Biochemist: Acyl carrier protein has one serine that stands out, the one that carries the phosphopantetheine arm, and the antibody here sits right over it. These are the sequences, with residues counted straight along each chain as shown.
Target, acyl carrier protein from Magnetococcaceae: MSATDAAFTAIRETLSEIIANRGETPPEITLETSVRETVVLDSFEWAEFAIAIELKLGADPFDRMRERNADIHRVADIVALFDPA
Starting antibody, heavy and light variable domains: VH: DVQLQESGPSLVKPSQTLSLTCSVTGDSISSSDWSWIRKFPGNRLEYMGYVRLNGGTVYNPSLKSRISITRDTSKNQYYLDLNSVTTEDTATYYCANAVLYYWGQGTLVTVSA VL: DIVLTQSPATLSVTPGNSVSLSCRASQSVIFHLHWYQQKSHESPRLLIKFASFLESGIPSRFSGSGSGTDFTLSINSVETEDFGMYFCQQLDRKSSTFGGGTKLEIK
What holds the two together at the outset?

Structural biologist: That serine is the target's Ser43. Heavy-chain Ser32 and Asp33 hydrogen-bond to it, while the target's Phe44 sits among heavy-chain Tyr50, Ala98 and Val99 and light-chain Leu91. Light-chain Phe50 and Phe53 cover the helix around Ile51, and light-chain Lys49 and Arg93 pair with acids. Every complex and every outcome here is computed from models, not measured, so real binding remains unknown.

Biochemist: Trial 1 has heavy-chain Leu53Tyr in CDR-H2 and light-chain Arg93Ile in CDR-L3. Quick sanity check on the pair: gain, loss, or wash?

Structural biologist: Loss, and a large one by prediction; the baseline stays. Leu53 rests on the target's Asp42, and Arg93 forms salt bridges with Asp42 and Glu45. The changed complex has no reliable arrangement, so its new contacts can't be read. Isoleucine carries no charge to answer those two acids, which may be part of the problem, but the changes aren't separated.

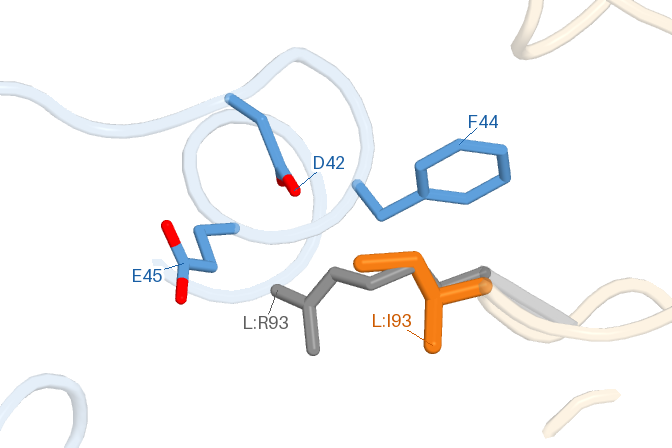
Light-chain Arg93Ile laid onto the earlier design's pose, with the old side chain gray, the new one orange, and the target's Asp42, Phe44 and Glu45 blue. Here and below, any dashes link polar atoms that lie close in one sampled model; only those that persist from model to model count as bonds in the text.

Biochemist: Trial 2 takes heavy-chain Tyr102His, at the end of CDR-H3, with light-chain Phe53Leu in CDR-L2. Could they give the binder a tighter hold on the target?

Structural biologist: No, a much looser hold is predicted, and the baseline stands. Tyr102 only grazes the target's Arg66, whereas Phe53 lies against Ile51 and Leu55. Again the model settles on no trustworthy pose. Leucine offers less surface than phenylalanine to that greasy patch, a possible reason, though histidine came along too.

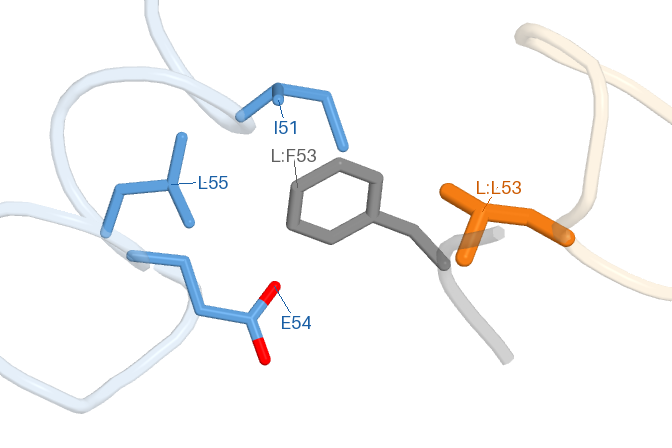
Light-chain Phe53Leu, with the target's Ile51, Glu54 and Leu55.

Biochemist: Trial 3 combines heavy-chain Val99Leu with light-chain Phe31Asn, His32Tyr and Leu54Arg. Say what they do to the interaction with the target.

Structural biologist: They loosen it, according to the prediction, so the baseline is kept. Leu99 still packs on the target's Ser43 and Phe44, and light-chain Asn31 and Tyr32 gain contact with Ile51, Tyr32 also covering Glu48. Arg54 touches nothing steadily, as Leu54 did before it. Meanwhile heavy-chain Ser32 loses its hydrogen bond to Ser43, and Leu53 leaves Asp42. Perhaps the lost polar contact at Ser43 outweighs the gains, but four changes moved together.

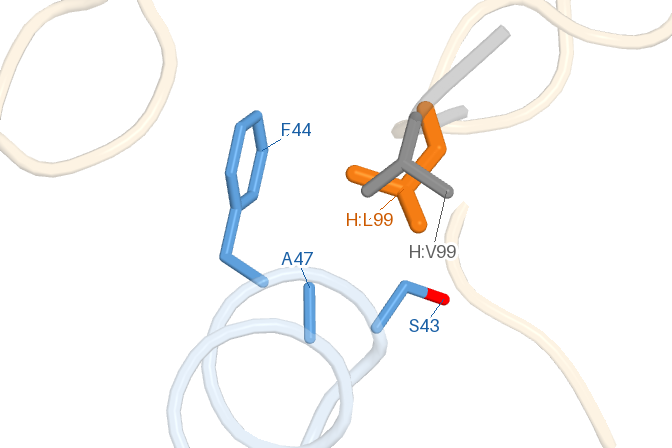
Heavy-chain Val99Leu, with the target's Ser43, Phe44 and Ala47.

Biochemist: Trial 4 is all light chain: Phe53Lys, Ser56Thr and Arg93Leu. If these were the only differences from the baseline, would binding remain the same?

Structural biologist: No, it is predicted to decrease, and the baseline holds. Lys53 stays on the target's Ile51 and gains salt bridges with Glu54 and Asp60, but gives up Leu55. Lys49 loses its own bridge to Asp60, and the faint touch of Ser56 on Asp63 goes. Leu93 packs on Glu45 without pairing with it or with Asp42. An uncharged side chain facing two acids is a plausible weakness, not a proven one.

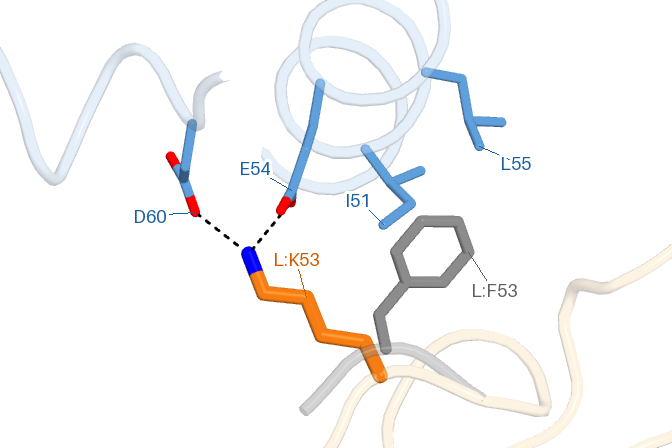
Light-chain Phe53Lys, with the target's Ile51, Glu54, Leu55 and Asp60.

Biochemist: Trial 5 brings heavy-chain Ile29Val and Leu53Phe, plus light-chain Asp92Thr and Lys94Ser. If you have time, could you check for me whether the set gives the target a stronger partner than the baseline?

Structural biologist: Yes, a stronger partner is predicted, and all four changes are carried forward. Phe53 packs on the target's Val40 as well as Asp42, where Leu53 reached only Asp42. The larger ring may account for that extra contact. Positions 29 and 94 have no steady contact before or after, and position 92 merely brushes Phe44. The set was scored together, so Phe53 can't claim the gain alone.

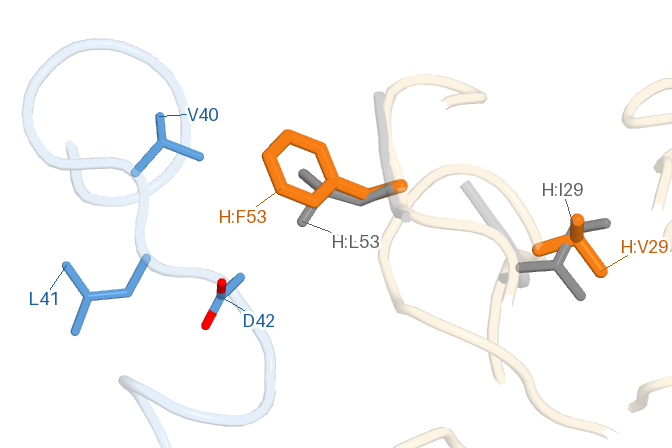
Heavy-chain Leu53Phe and Ile29Val, with the target's Val40, Leu41 and Asp42.

Biochemist: Trial 6 has heavy-chain Phe53Ile and Val99His, with light-chain Phe53Asn and Leu91Val. Relative to the baseline, would they be expected to raise or lower binding to the target?

Structural biologist: Lower it, most likely, and by a lot; the baseline is unchanged. In it, heavy-chain Phe53 covers the target's Val40 and Asp42, Val99 covers Ser43 and Phe44, light-chain Phe53 covers Ile51, Glu54 and Leu55, and Leu91 covers Phe44. The variant yields no dependable pose. Histidine and asparagine put polar groups where greasy ones were, which may hurt, but no single change can be blamed.

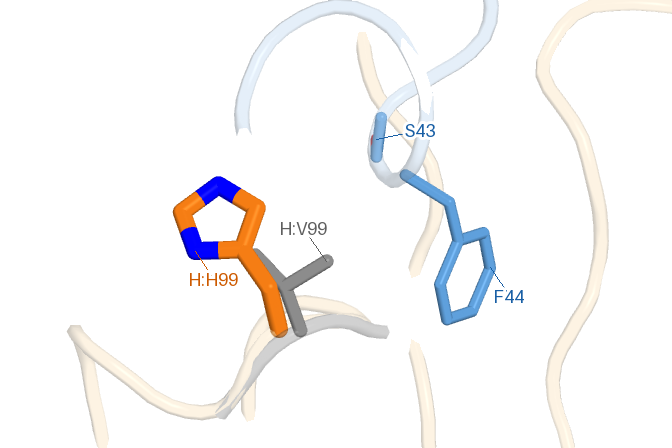
Heavy-chain Val99His laid onto the earlier design's pose, with the target's Ser43 and Phe44.

Biochemist: Trial 7 pairs heavy-chain Leu100Ala with light-chain Ile30Glu and Glu55Asp. Quick sanity check: gain, loss, or wash?

Structural biologist: Gain, by prediction, and all three changes join the baseline. None of these positions holds the target steadily, before or after. The backbone of heavy-chain Asp33 regains a hydrogen bond to the target's Ser43, but that same bond vanished in trial 5, which also improved. The contacts don't explain this result.

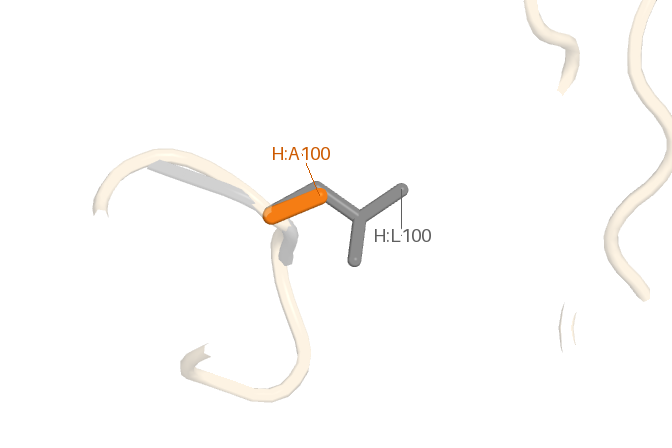
Heavy-chain Leu100Ala, with no target residue close enough to be drawn.

Biochemist: Trial 8 tests heavy-chain Ser32Gly and Tyr102Val with light-chain Leu91Phe. Could they give the binder a tighter hold on the target?

Structural biologist: No, a looser hold is predicted, and the baseline stays. Gly32 has no side chain with which to keep the hydrogen bond to the target's Ser43, a likely contributor. Val102 loses the slight touch on Arg66, while Phe91 still packs on Phe44. Heavy-chain Tyr101 gains Ala47, but light-chain Arg93 now lies near the target's Arg22, a like charge.

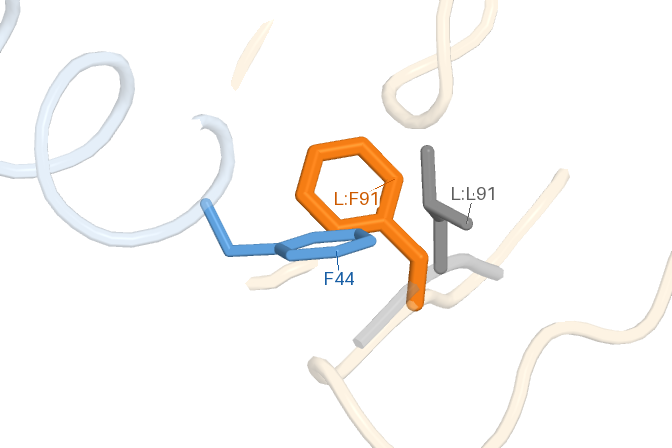
Light-chain Leu91Phe, with the target's Phe44.

Biochemist: Trial 9 sets heavy-chain Ser30Ala beside light-chain Leu54Arg. Say what they do to the interaction with the target.

Structural biologist: Nothing notable; the interaction is predicted to hold, and the baseline is not replaced. Neither position has a steady target contact in either version, which fits a flat result. Elsewhere, light-chain Lys49 gains packing on Ile51 and the Asp33 backbone bond to Ser43 drops out.

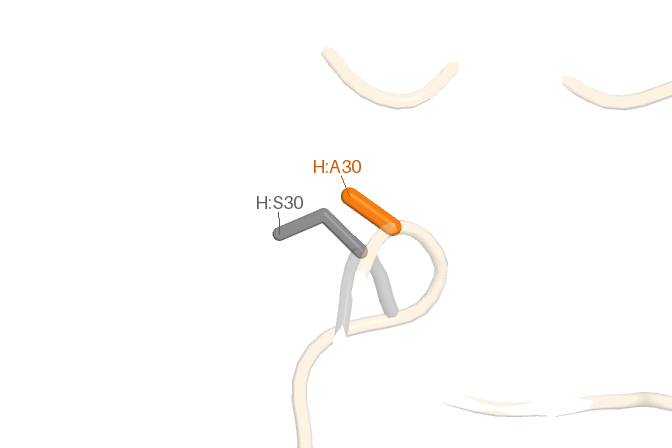
Heavy-chain Ser30Ala, with no target residue close enough to be drawn.

Biochemist: Trial 10 changes two light-chain neighbors of the helix, Lys49Met and Phe53Ser. If they were the only differences from the baseline, would binding remain the same?

Structural biologist: No, it is predicted to decrease sharply, so the baseline remains. Lys49 makes a salt bridge with the target's Asp60, and Phe53 packs on Ile51, Glu54 and Leu55. No firm pose emerges afterwards. Methionine can't supply the charge and serine is small and polar, so either could be costly; the trial doesn't say which.

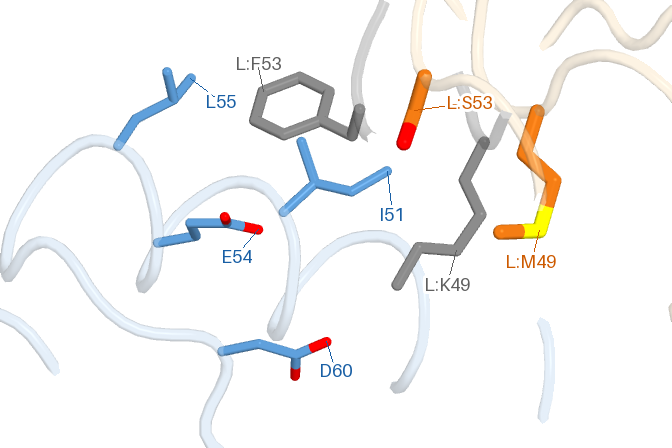
Light-chain Phe53Ser and Lys49Met, with the target's Ile51, Glu54, Leu55 and Asp60.

Biochemist: Trial 11 moves to the serine itself, with heavy-chain Asp33Asn and Val99Ser. If you have time, could you check for me whether they give the target a stronger partner than the baseline?

Structural biologist: No, a far weaker one is predicted, and the baseline is retained. Asp33 bonds to the target's Ser43 through both its side chain and its backbone, and Val99 packs on Ser43 and Phe44. The new complex can't be placed with confidence. Asparagine is close in size but lacks the negative charge, which may matter; Val99Ser also removes greasy surface.

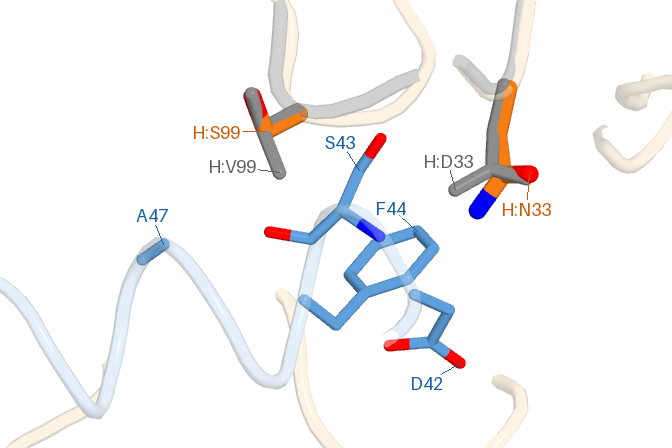
Heavy-chain Asp33Asn and Val99Ser laid onto the earlier design's pose, with the target's Asp42, Ser43, Phe44 and Ala47.

Biochemist: Trial 12 concerns two residues around the target's Phe44: heavy-chain Ala98Leu and light-chain Leu91Ile. Relative to the baseline, would they be expected to raise or lower binding to the target?

Structural biologist: Lower it, most likely, and substantially; the baseline is kept. Both original residues pack on Phe44, and the altered complex has no pose worth reading. Leucine is much bulkier than alanine, so crowding at position 98 is a reasonable guess, though Leu91Ile shares the result.

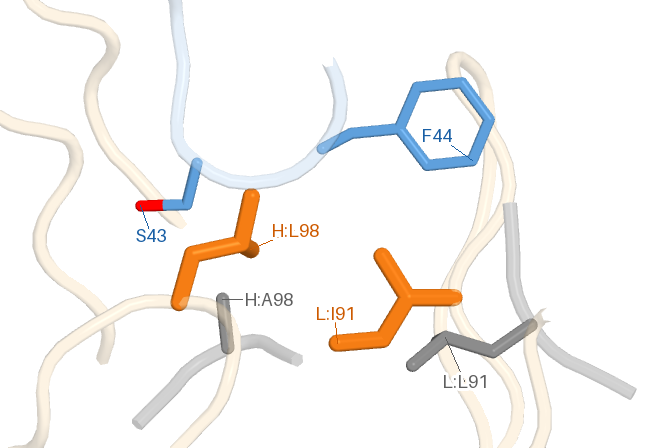
Heavy-chain Ala98Leu and light-chain Leu91Ile, with the target's Ser43 and Phe44.

Biochemist: Trial 13 makes milder swaps in the light chain, Lys49Arg and Phe53Tyr. Quick sanity check: gain, loss, or wash?

Structural biologist: Loss, by prediction, and the baseline stays. Arg49 keeps the salt bridge with the target's Asp60 and adds one with Glu54. Tyr53, however, packs only on Ile51, no longer on Glu54 or Leu55. The added hydroxyl may suit this greasy patch poorly, and the extra salt bridge evidently doesn't make up the difference.

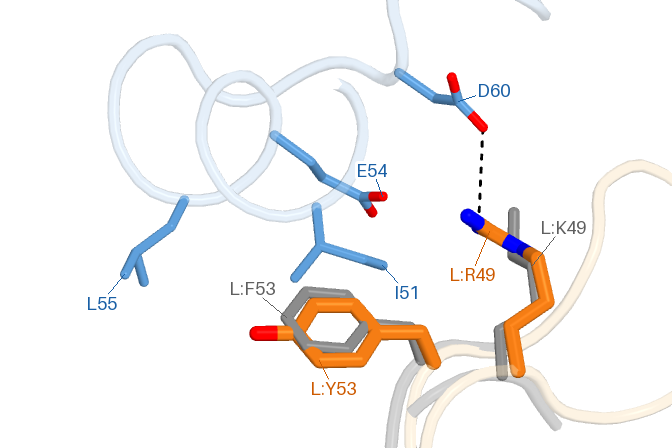
Light-chain Phe53Tyr and Lys49Arg, with the target's Ile51, Glu54, Leu55 and Asp60.

Biochemist: Trial 14 joins heavy-chain Asp33Ser with light-chain Phe53Tyr and Leu91Met. Could they give the binder a tighter hold on the target?

Structural biologist: No, a much looser hold is predicted, leaving the baseline in place. Asp33 bonds to the target's Ser43, Phe53 packs on the helix and Leu91 packs on Phe44; none of this can be traced in the variant, whose pose is unreliable. Serine is shorter than aspartate and uncharged, a possible cause among three.

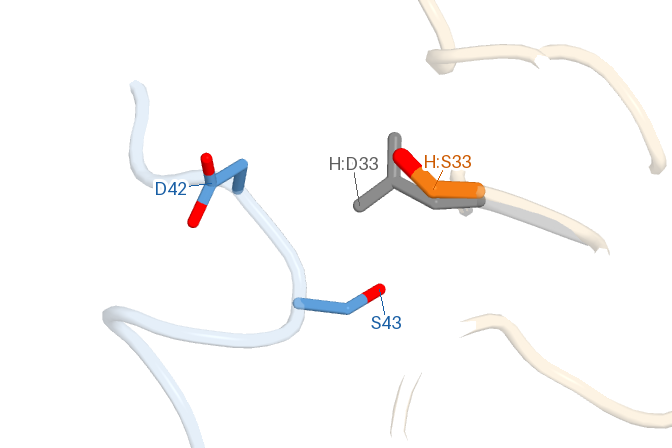
Heavy-chain Asp33Ser laid onto the earlier design's pose, with the target's Asp42 and Ser43.

Biochemist: Trial 15 puts heavy-chain Ser31Asp in CDR-H1 and light-chain Phe31Asn in CDR-L1. Say what they do to the interaction with the target.

Structural biologist: They tighten it, by prediction, and both enter the baseline. Heavy-chain position 31 has no steady contact either way, and light-chain Asn31 just brushes the target's Ile51. That is too little to explain the gain.

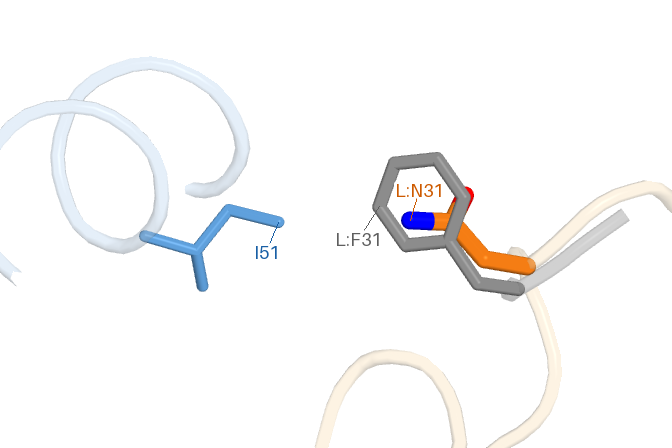
Light-chain Phe31Asn, with the target's Ile51.

Biochemist: Trial 16 returns heavy-chain position 53 to its starting residue, Phe53Leu, and adds heavy-chain Val99Leu. If these were the only differences from the baseline, would binding remain the same?

Structural biologist: No, it is predicted to decrease, and the baseline stands. Leu53 only skims the target's Asp42 and loses Val40, while Leu99 keeps Ser43 and Phe44 and adds Ala47. Leucine's smaller surface at position 53 may be the weak point, since packing at 99 grew.

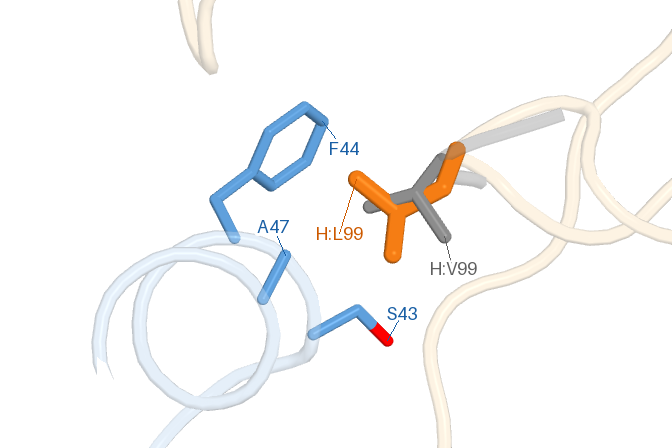
Heavy-chain Val99Leu, with the target's Ser43, Phe44 and Ala47.

Biochemist: Which design comes out on top overall?

Structural biologist: The one from trial 15, predicted to bind far more strongly than the start. It carries the changes from trials 5, 7 and 15.
Final antibody, heavy and light variable domains: VH: DVQLQESGPSLVKPSQTLSLTCSVTGDSVSDSDWSWIRKFPGNRLEYMGYVRFNGGTVYNPSLKSRISITRDTSKNQYYLDLNSVTTEDTATYYCANAVAYYWGQGTLVTVSA VL: DIVLTQSPATLSVTPGNSVSLSCRASQSVENHLHWYQQKSHESPRLLIKFASFLDSGIPSRFSGSGSGTDFTLSINSVETEDFGMYFCQQLTRSSSTFGGGTKLEIK

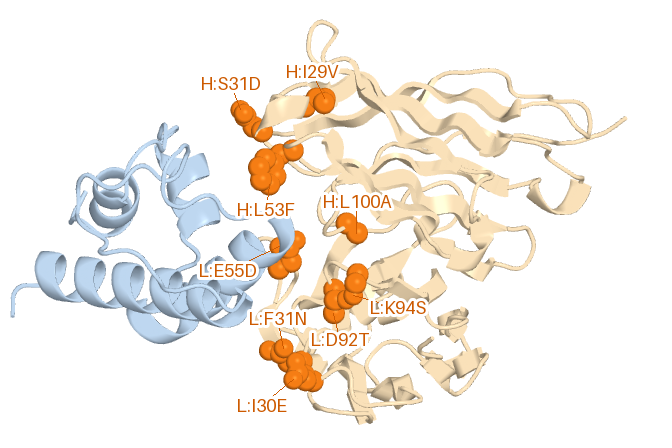
The whole final complex, target pale blue and binder pale orange, with the side chains that differ from the start as orange spheres.

Biochemist: So what does this target want from a binder?

Structural biologist: The predictions favor small polar or acidic side chains at the target's Ser43: heavy-chain Ser32 and Asp33. Around Phe44 they favor compact, greasy ones, namely heavy-chain Ala98 and Val99 and light-chain Leu91; no replacement tried at these three came out ahead. Heavy-chain Phe53 suits Val40 and Asp42 better than leucine in both comparisons, though never alone, while tyrosine and isoleucine there fell in mixed sets. Light-chain Phe53 should stay phenylalanine against Ile51 and Leu55, since leucine, lysine, asparagine, serine and tyrosine all sat in losing sets. The acids want positive partners: light-chain Arg93 for Asp42 and Glu45, Lys49 for Asp60. What to avoid is removing those charges, putting polar groups into the greasy patches, or adding bulk beside Phe44. Most of these changes were tried in company, so each lesson is a leaning. The gains at positions that barely meet the target, or miss it altogether, remain unexplained.